Interviewer: The target is a gamma-glutamylcyclotransferase AIG2-like domain-containing protein from Robiginitomaculum sp., possibly a single domain of it, with this sequence: MNTVLFVYGTLAPGEENAHIMDGMVGEWHCAFVRGTRYDTGWGTHKKHPGFMPDENAAPIKGLVFISNDLPAHWTRLDKFEGENYQRVPIKAVMDNGEIIEAQIYRAV

The starting design is a 63-residue minibinder: MDYEFLLNFIRSIRDIDPEAYVRALKNARRDVKRYGRNPKHRAEARRILREVDRLLEEAERES

This is the structural model for those sequences.
Amino acid sequence: MNTVLFVYGTLAPGEENAHIMDGMVGEWHCAFVRGTRYDTGWGTHKKHPGFMPDENAAPIKGLVFISNDLPAHWTRLDKFEGENYQRVPIKAVMDNGEIIEAQIYRAV
Amino acid sequence: MDYEFLLNFIRSIRDIDPEAYVRALKNARRDVKRYGRNPKHRAEARRILREVDRLLEEAERES
């Protein structure tokens, strides 16, 4: 859990802010979480989708990043996402069938 | 481990990403077989394996 981040937006490899994940050694896997992704239109987050967790909703596809380096970087990542996002736990299913507890940034 | 929750989640992936669905079923099958090596879990594991095998056979006919 403290070593896993689910991303569904611009932090993903190849996306606008992928460089924010630099400096950590880890693995990326396709994964799914249940909830609703939507476009935010607020402030510095105009290009960042929001997410509302909902275990009764259809899944959305994203990526988990698994890294023992994450604990040293959570404060930096939280500051990058800012006060309009909150980091919360979520259950994800990786494309290999494993359930993994991840952190996810939901829009406040 | 709540394998009924896992299978429900895996089923919901089918229409989104059929290849990930099949991979997840195959991995779940392996994990449930390992889980069922413990005699305390054997009946539960057999029940879950029947459903996983059914889903894999169905997916193979449709591919």

Where do they meet?

Designer: On target strands carrying Phe32, Val33, Arg34, Pro59, Lys91 to Met94 and Gly97 to Ile99, flanked by the loop residues Glu55, Asp95 and Asn96. The binder lays its first two helices across this surface. Every structure and effect here is computed, and none is confirmed by experiment.

Interviewer: What does Ala20 to Val do, in the binder's second helix?

Designer: It is predicted to stabilize the complex greatly. Alanine touches only the target's Phe32, while valine also reaches Asp95. The binder's Phe5, Ile13 and Ile16 gain packing too, although its salt bridges to Lys61 and Asp95 and a hydrogen bond to Arg34's backbone disappear. A snugger hydrophobic fit probably outweighs those losses. This mutant becomes the incumbent, the design to beat.

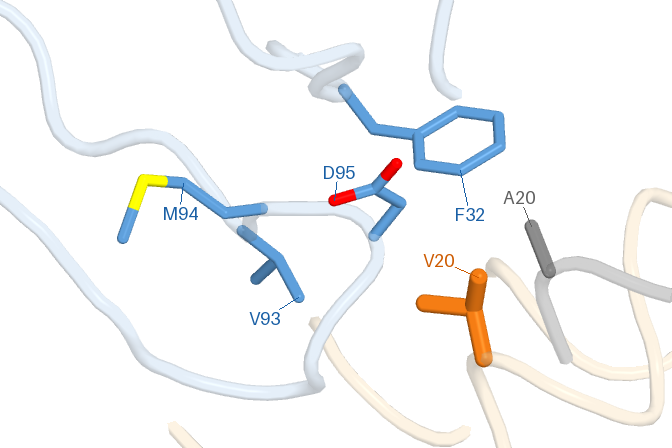
Ala20 to Val near target Phe32 and Asp95, with the old side chain gray, the new one orange and target residues blue. Dashes in these pictures mark polar contacts in a single prediction; the text goes by what most predictions agree on, which may be fewer bonds.

Interviewer: And Ser12 to Asn, in the first helix?

Designer: Expected affinity drops sharply, so Ser12 stays. Serine lies against the target's Pro59, and with asparagine the binder has no reliable placement. The larger amide may not fit there.

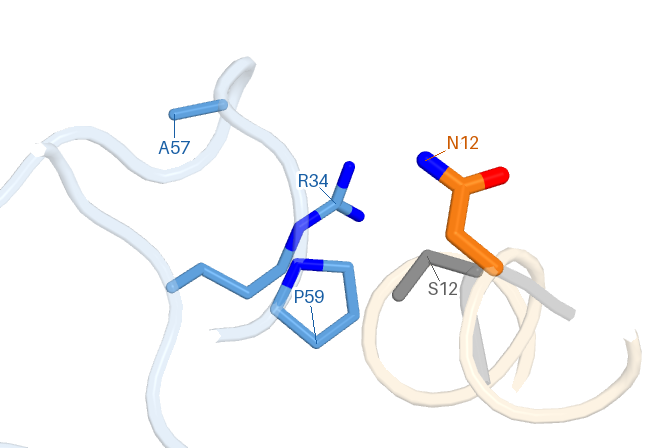
Ser12 to Asn near target Arg34 and Pro59.

Interviewer: Suppose Ser12 to Gln comes with Ile16 to Trp and Asp17 to Leu?

Designer: Together they are predicted to destabilize the complex severely. The original residues cover the target's Pro59 and Phe32, whereas the mutant's position is uncertain. Crowding is plausible, but no single swap can be blamed.

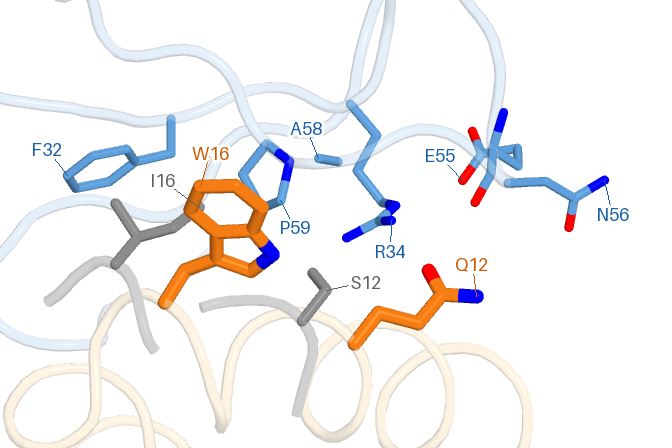
Ile16 to Trp and Ser12 to Gln near target Phe32, Arg34 and Pro59.

Interviewer: What about Met1 to Asp, at the binder's tip?

Designer: Predicted affinity hardly moves, and the incumbent stands. Methionine only grazes the target's Ile99 and aspartate makes no lasting contact, so little seems to be at stake.

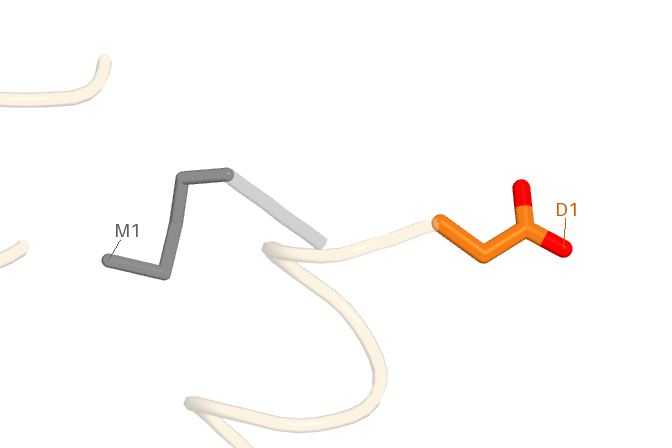
Met1 to Asp, with the old binder overlaid on the new pose and no target residue close enough to draw.

Interviewer: How does Phe9 to Ile fare, in the first helix?

Designer: A large loss of affinity is expected. The ring sits centrally, against the target's Phe32, Val33, Arg34, Pro59, Ala92 and Val93. Isoleucine yields no convincing complex, probably because a shorter, branched side chain cannot fill that space.

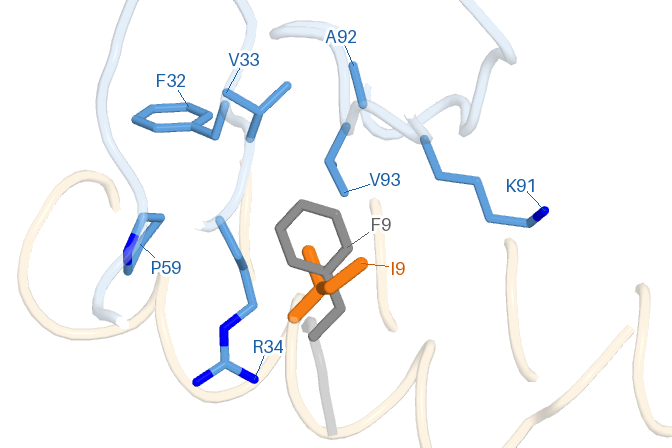
Phe9 to Ile among target Phe32, Val33, Arg34 and Val93.

Interviewer: And Asp17 to His, in the loop after that helix?

Designer: It is predicted to destabilize the complex badly. Aspartate rests on the target's Phe32, but the mutant docks differently, with histidine on the target's Pro13. Aspartate may help shape the turn, though the contacts don't establish why the binder moves.

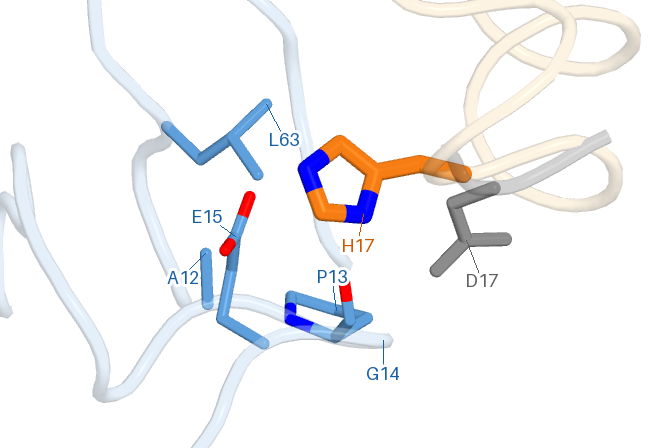
Asp17 to His near target Pro13 and Glu15, with the old binder overlaid on the new pose.

Interviewer: What happens with Asn27 to Ser, His41 to Glu and Ala43 to Arg?

Designer: Expected affinity is about the same, and the swaps are not kept. In the second helix, Asn27 hydrogen-bonds to the target backbone at Asn96 and Gly97, and serine retains the Gly97 bond. Positions 41 and 43, in the third helix, have no steady hold on the target before or after.

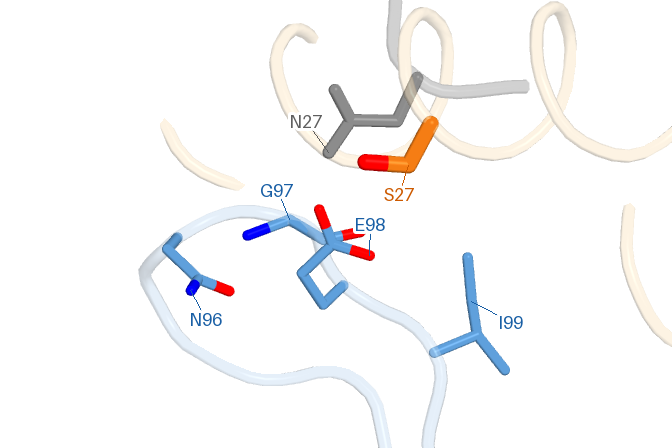
Asn27 to Ser beside target Asn96 and Gly97.

Interviewer: Take Phe9 to Val, Ala24 to Ile and Asn27 to Asp.

Designer: That set is expected to reduce affinity steeply, and no dependable pose emerges. It removes the central ring, adds bulk against the target's Gly97, and replaces a hydrogen-bond donor with a negative charge. Any of these could contribute.

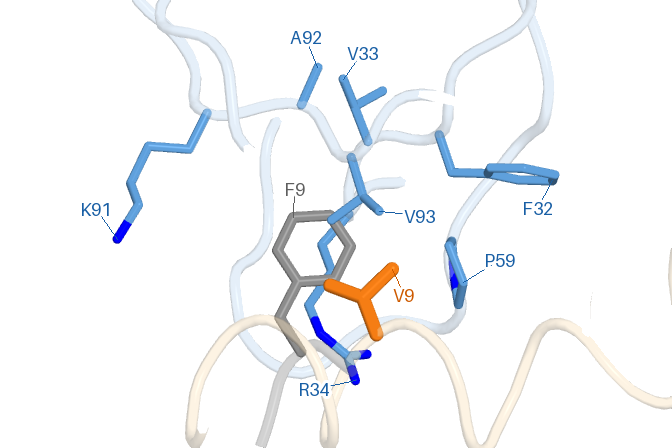
Phe9 to Val among target Phe32, Arg34 and Val93.

Interviewer: What about Ala24 to Lys alone, in the second helix?

Designer: The prediction is a much less stable complex. Alanine's methyl sits on the target's Gly97, and with lysine the docking becomes uncertain. The helix probably runs too close there for a long side chain.

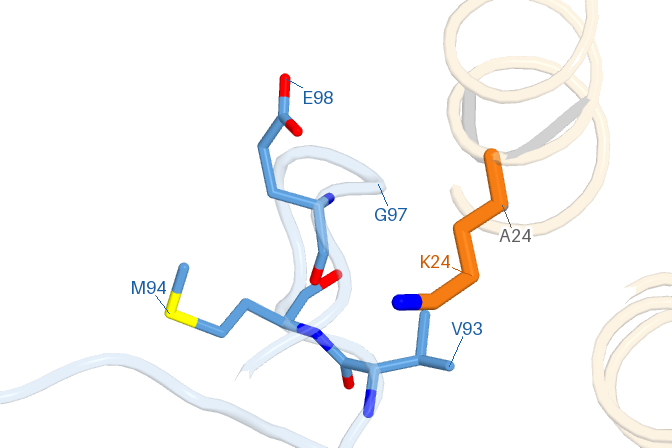
Ala24 to Lys near target Gly97 and Glu98, with the mutant overlaid on the earlier pose.

Interviewer: And Ile16 to Val, Asp17 to Met and Arg30 to Lys?

Designer: They are predicted to destabilize the complex heavily, leaving no trustworthy placement. Ile16 and Asp17 pack on the target's Phe32, while Arg30, in the second helix, forms a salt bridge with Glu98. Lysine keeps the charge and valine the hydrophobicity, but both are shorter. Each swap's share is unknown.

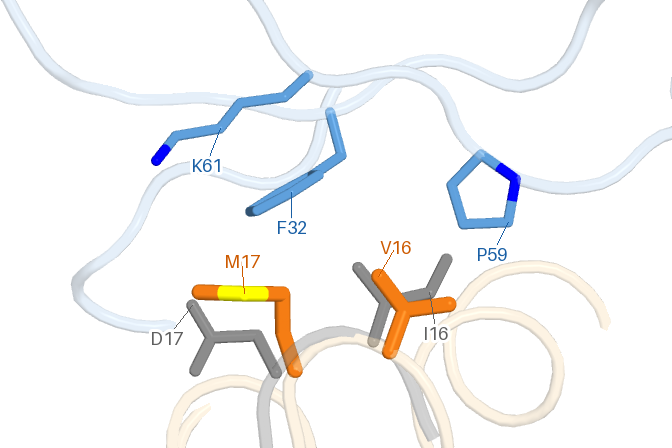
Asp17 to Met and Ile16 to Val near target Phe32, Pro59 and Lys61.

Interviewer: What does Val20 to Ile do?

Designer: It is expected to reduce affinity greatly, so valine stays. Both residues touch the target's Phe32 and Asp95, so the contacts don't explain the drop. Since alanine also ranks lower, the space may be about valine's size.

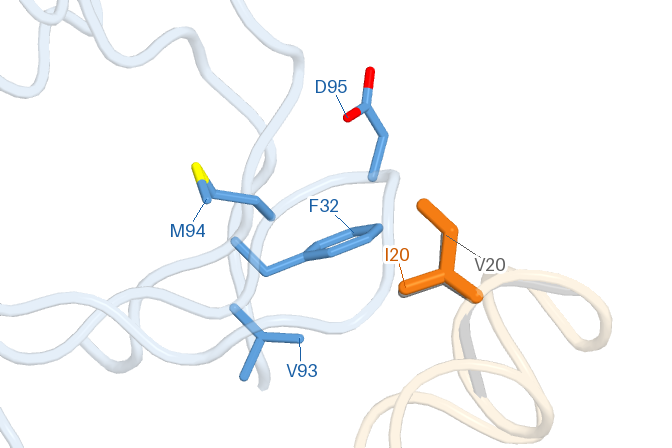
Val20 to Ile near target Phe32 and Asp95.

Interviewer: How about Phe5 to Glu, Ser12 to Glu and Asn27 to Tyr?

Designer: Predicted stability falls a long way. Phe5, in the first helix, packs on the target's Glu55 and Lys91, whereas glutamate loses Lys91 and puts a like charge beside Glu55. Tyr27 trades backbone hydrogen bonds for packing on Gly97 to Ile99. Glu12 gains a salt bridge to Arg34, but the binder's Asn8 loses its bond there, and Asp17 and Arg30 lose their contacts. The new bridge apparently cannot pay for all that.

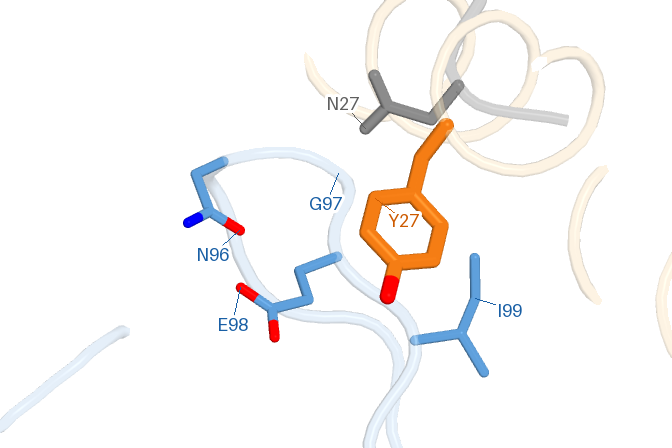
Asn27 to Tyr near target Gly97, Glu98 and Ile99.

Interviewer: And Ala24 to Gln?

Designer: Again, a large reduction in affinity is expected. Alanine's fit on the target's Gly97 gives way to an unreliable pose. Glutamine is neutral, which suggests that size, more than charge, also troubles lysine.

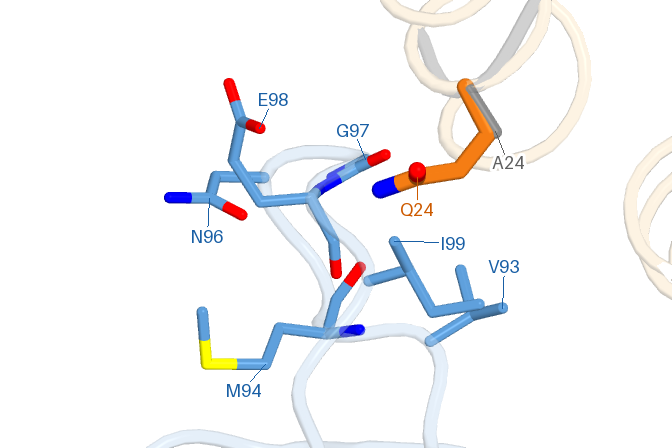
Ala24 to Gln near target Val93 and Gly97, with the mutant overlaid on the earlier pose.

Interviewer: What of Ile13 to Met, Val20 to Arg and Arg23 to Asn?

Designer: These are predicted to destabilize the complex drastically, with no clear docking. Ile13 and Val20 flank the target's Phe32 from the first and second helices, and Arg23 hydrogen-bonds to Asp95's backbone. A long, charged residue seems ill suited to position 20, but it isn't tested alone.

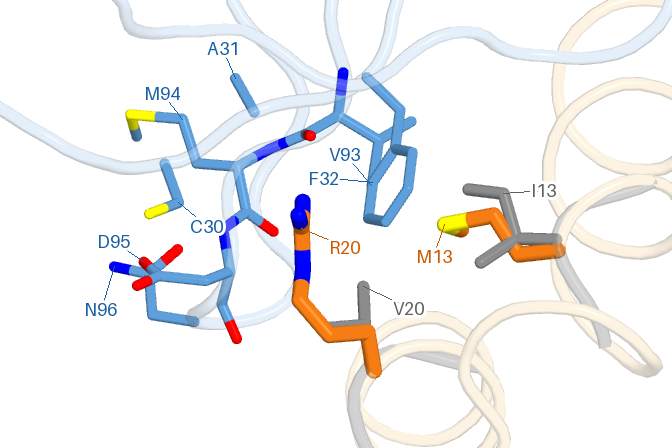
Val20 to Arg and Ile13 to Met near target Phe32, Val93 and Asp95, with the mutant overlaid on the earlier pose.

Interviewer: Consider Asn27 to Ser, Ala28 to Leu and Lys40 to Arg.

Designer: The combination is expected to enhance affinity, and it becomes the incumbent. Ser27 keeps the bond to the target's Gly97 backbone. Leu28, in the second helix, reaches Ile99, which alanine does not, while position 40 stays clear of the target. The binder's Phe5 and Leu6 also gain packing on Arg34 and Lys91, respectively. Leucine's hydrophobic contact is a plausible cause, though no mutant isolates it.

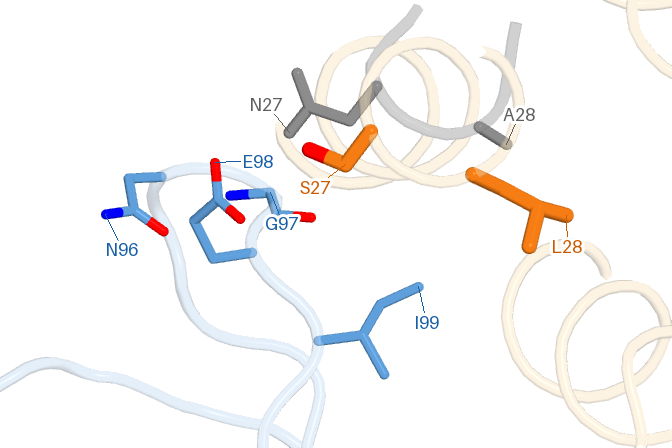
Asn27 to Ser and Ala28 to Leu near target Gly97 and Ile99.

Interviewer: And Ala43 to Arg by itself?

Designer: Predicted stability is essentially unchanged, so alanine stays. Neither residue engages the target from this spot on the third helix.

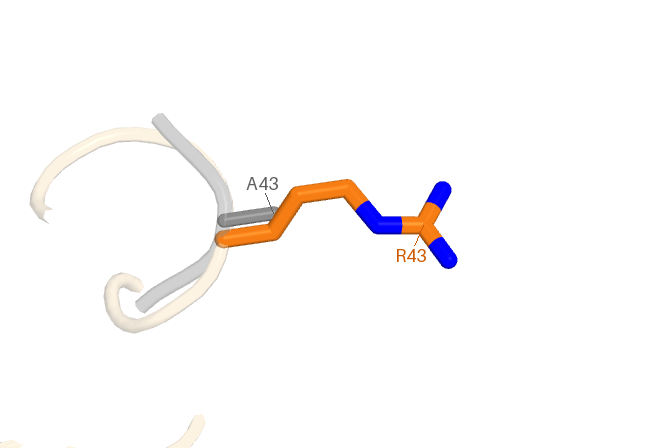
Ala43 to Arg, with no target residue close enough to draw.

Interviewer: What about Ser12 to Val, Val20 to His and Ser27 to Arg?

Designer: Expected affinity is far lower, and the pose is uncertain. Small residues facing the target's Pro59, Phe32 and Gly97 all grow at once, so they may jointly hold the helices away.

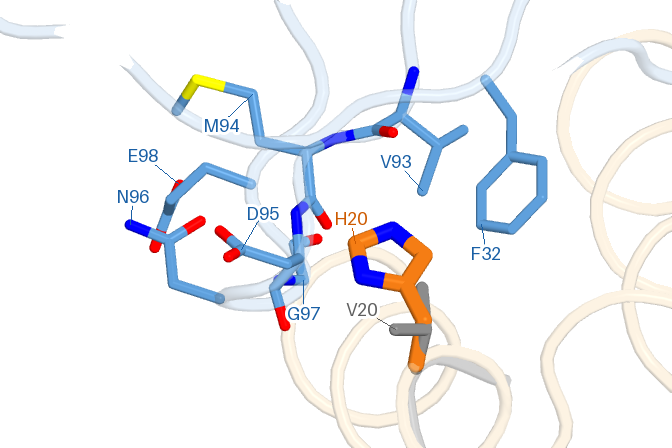
Val20 to His near target Phe32 and Asp95, with the mutant overlaid on the earlier pose.

Interviewer: And Phe9 to Tyr, Ser27 to Asn and Glu62 to Ala?

Designer: They are predicted to destabilize the complex strongly, leaving no credible pose. Glu62, in the third helix, has no steady target contact, and Asn27 bonds to the target's Gly97 in earlier designs. Suspicion therefore falls on tyrosine's hydroxyl in the tight space by Phe32 and Val93, though that is an inference.

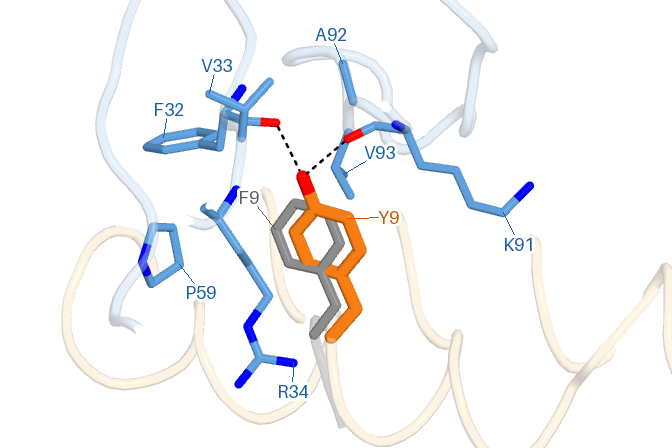
Phe9 to Tyr among target Phe32, Ala92 and Val93.

Interviewer: Which design comes out best?

Designer: The one carrying Ala20 to Val, Asn27 to Ser, Ala28 to Leu and Lys40 to Arg. Its interface is confidently modelled, and it is predicted to form a far more stable complex than the start: MDYEFLLNFIRSIRDIDPEVYVRALKSLRRDVKRYGRNPRHRAEARRILREVDRLLEEAERES

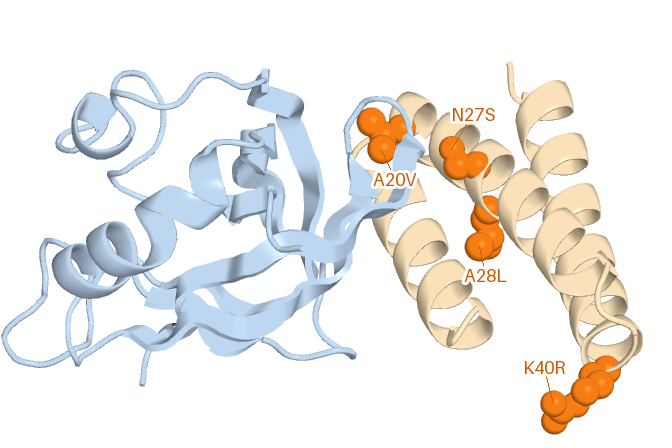
The whole final complex, with the target pale blue, the binder pale orange and the changed side chains as orange spheres.

Interviewer: So what does this target want from a binder?

Designer: The predictions favor closely fitted hydrophobic side chains over the target's Phe32, Pro59 and Val93: phenylalanine at binder position 9, valine at 20, and the retained isoleucines at 13 and 16. Leucine at 28 appears to extend that cover to Ile99. They favor a small Ser12 against Pro59, Ala24 against Gly97, and aspartate at 17. At the rim, serine or asparagine at 27 bonds to the target backbone, while Asn8, Arg23 and Arg30 meet Arg34, Asp95 and Glu98. Avoid shrinking Phe9, enlarging positions 12, 20 or 24, and probably placing negative charge beside Glu55. The swaps tried at the binder's tip and at position 43 make little predicted difference.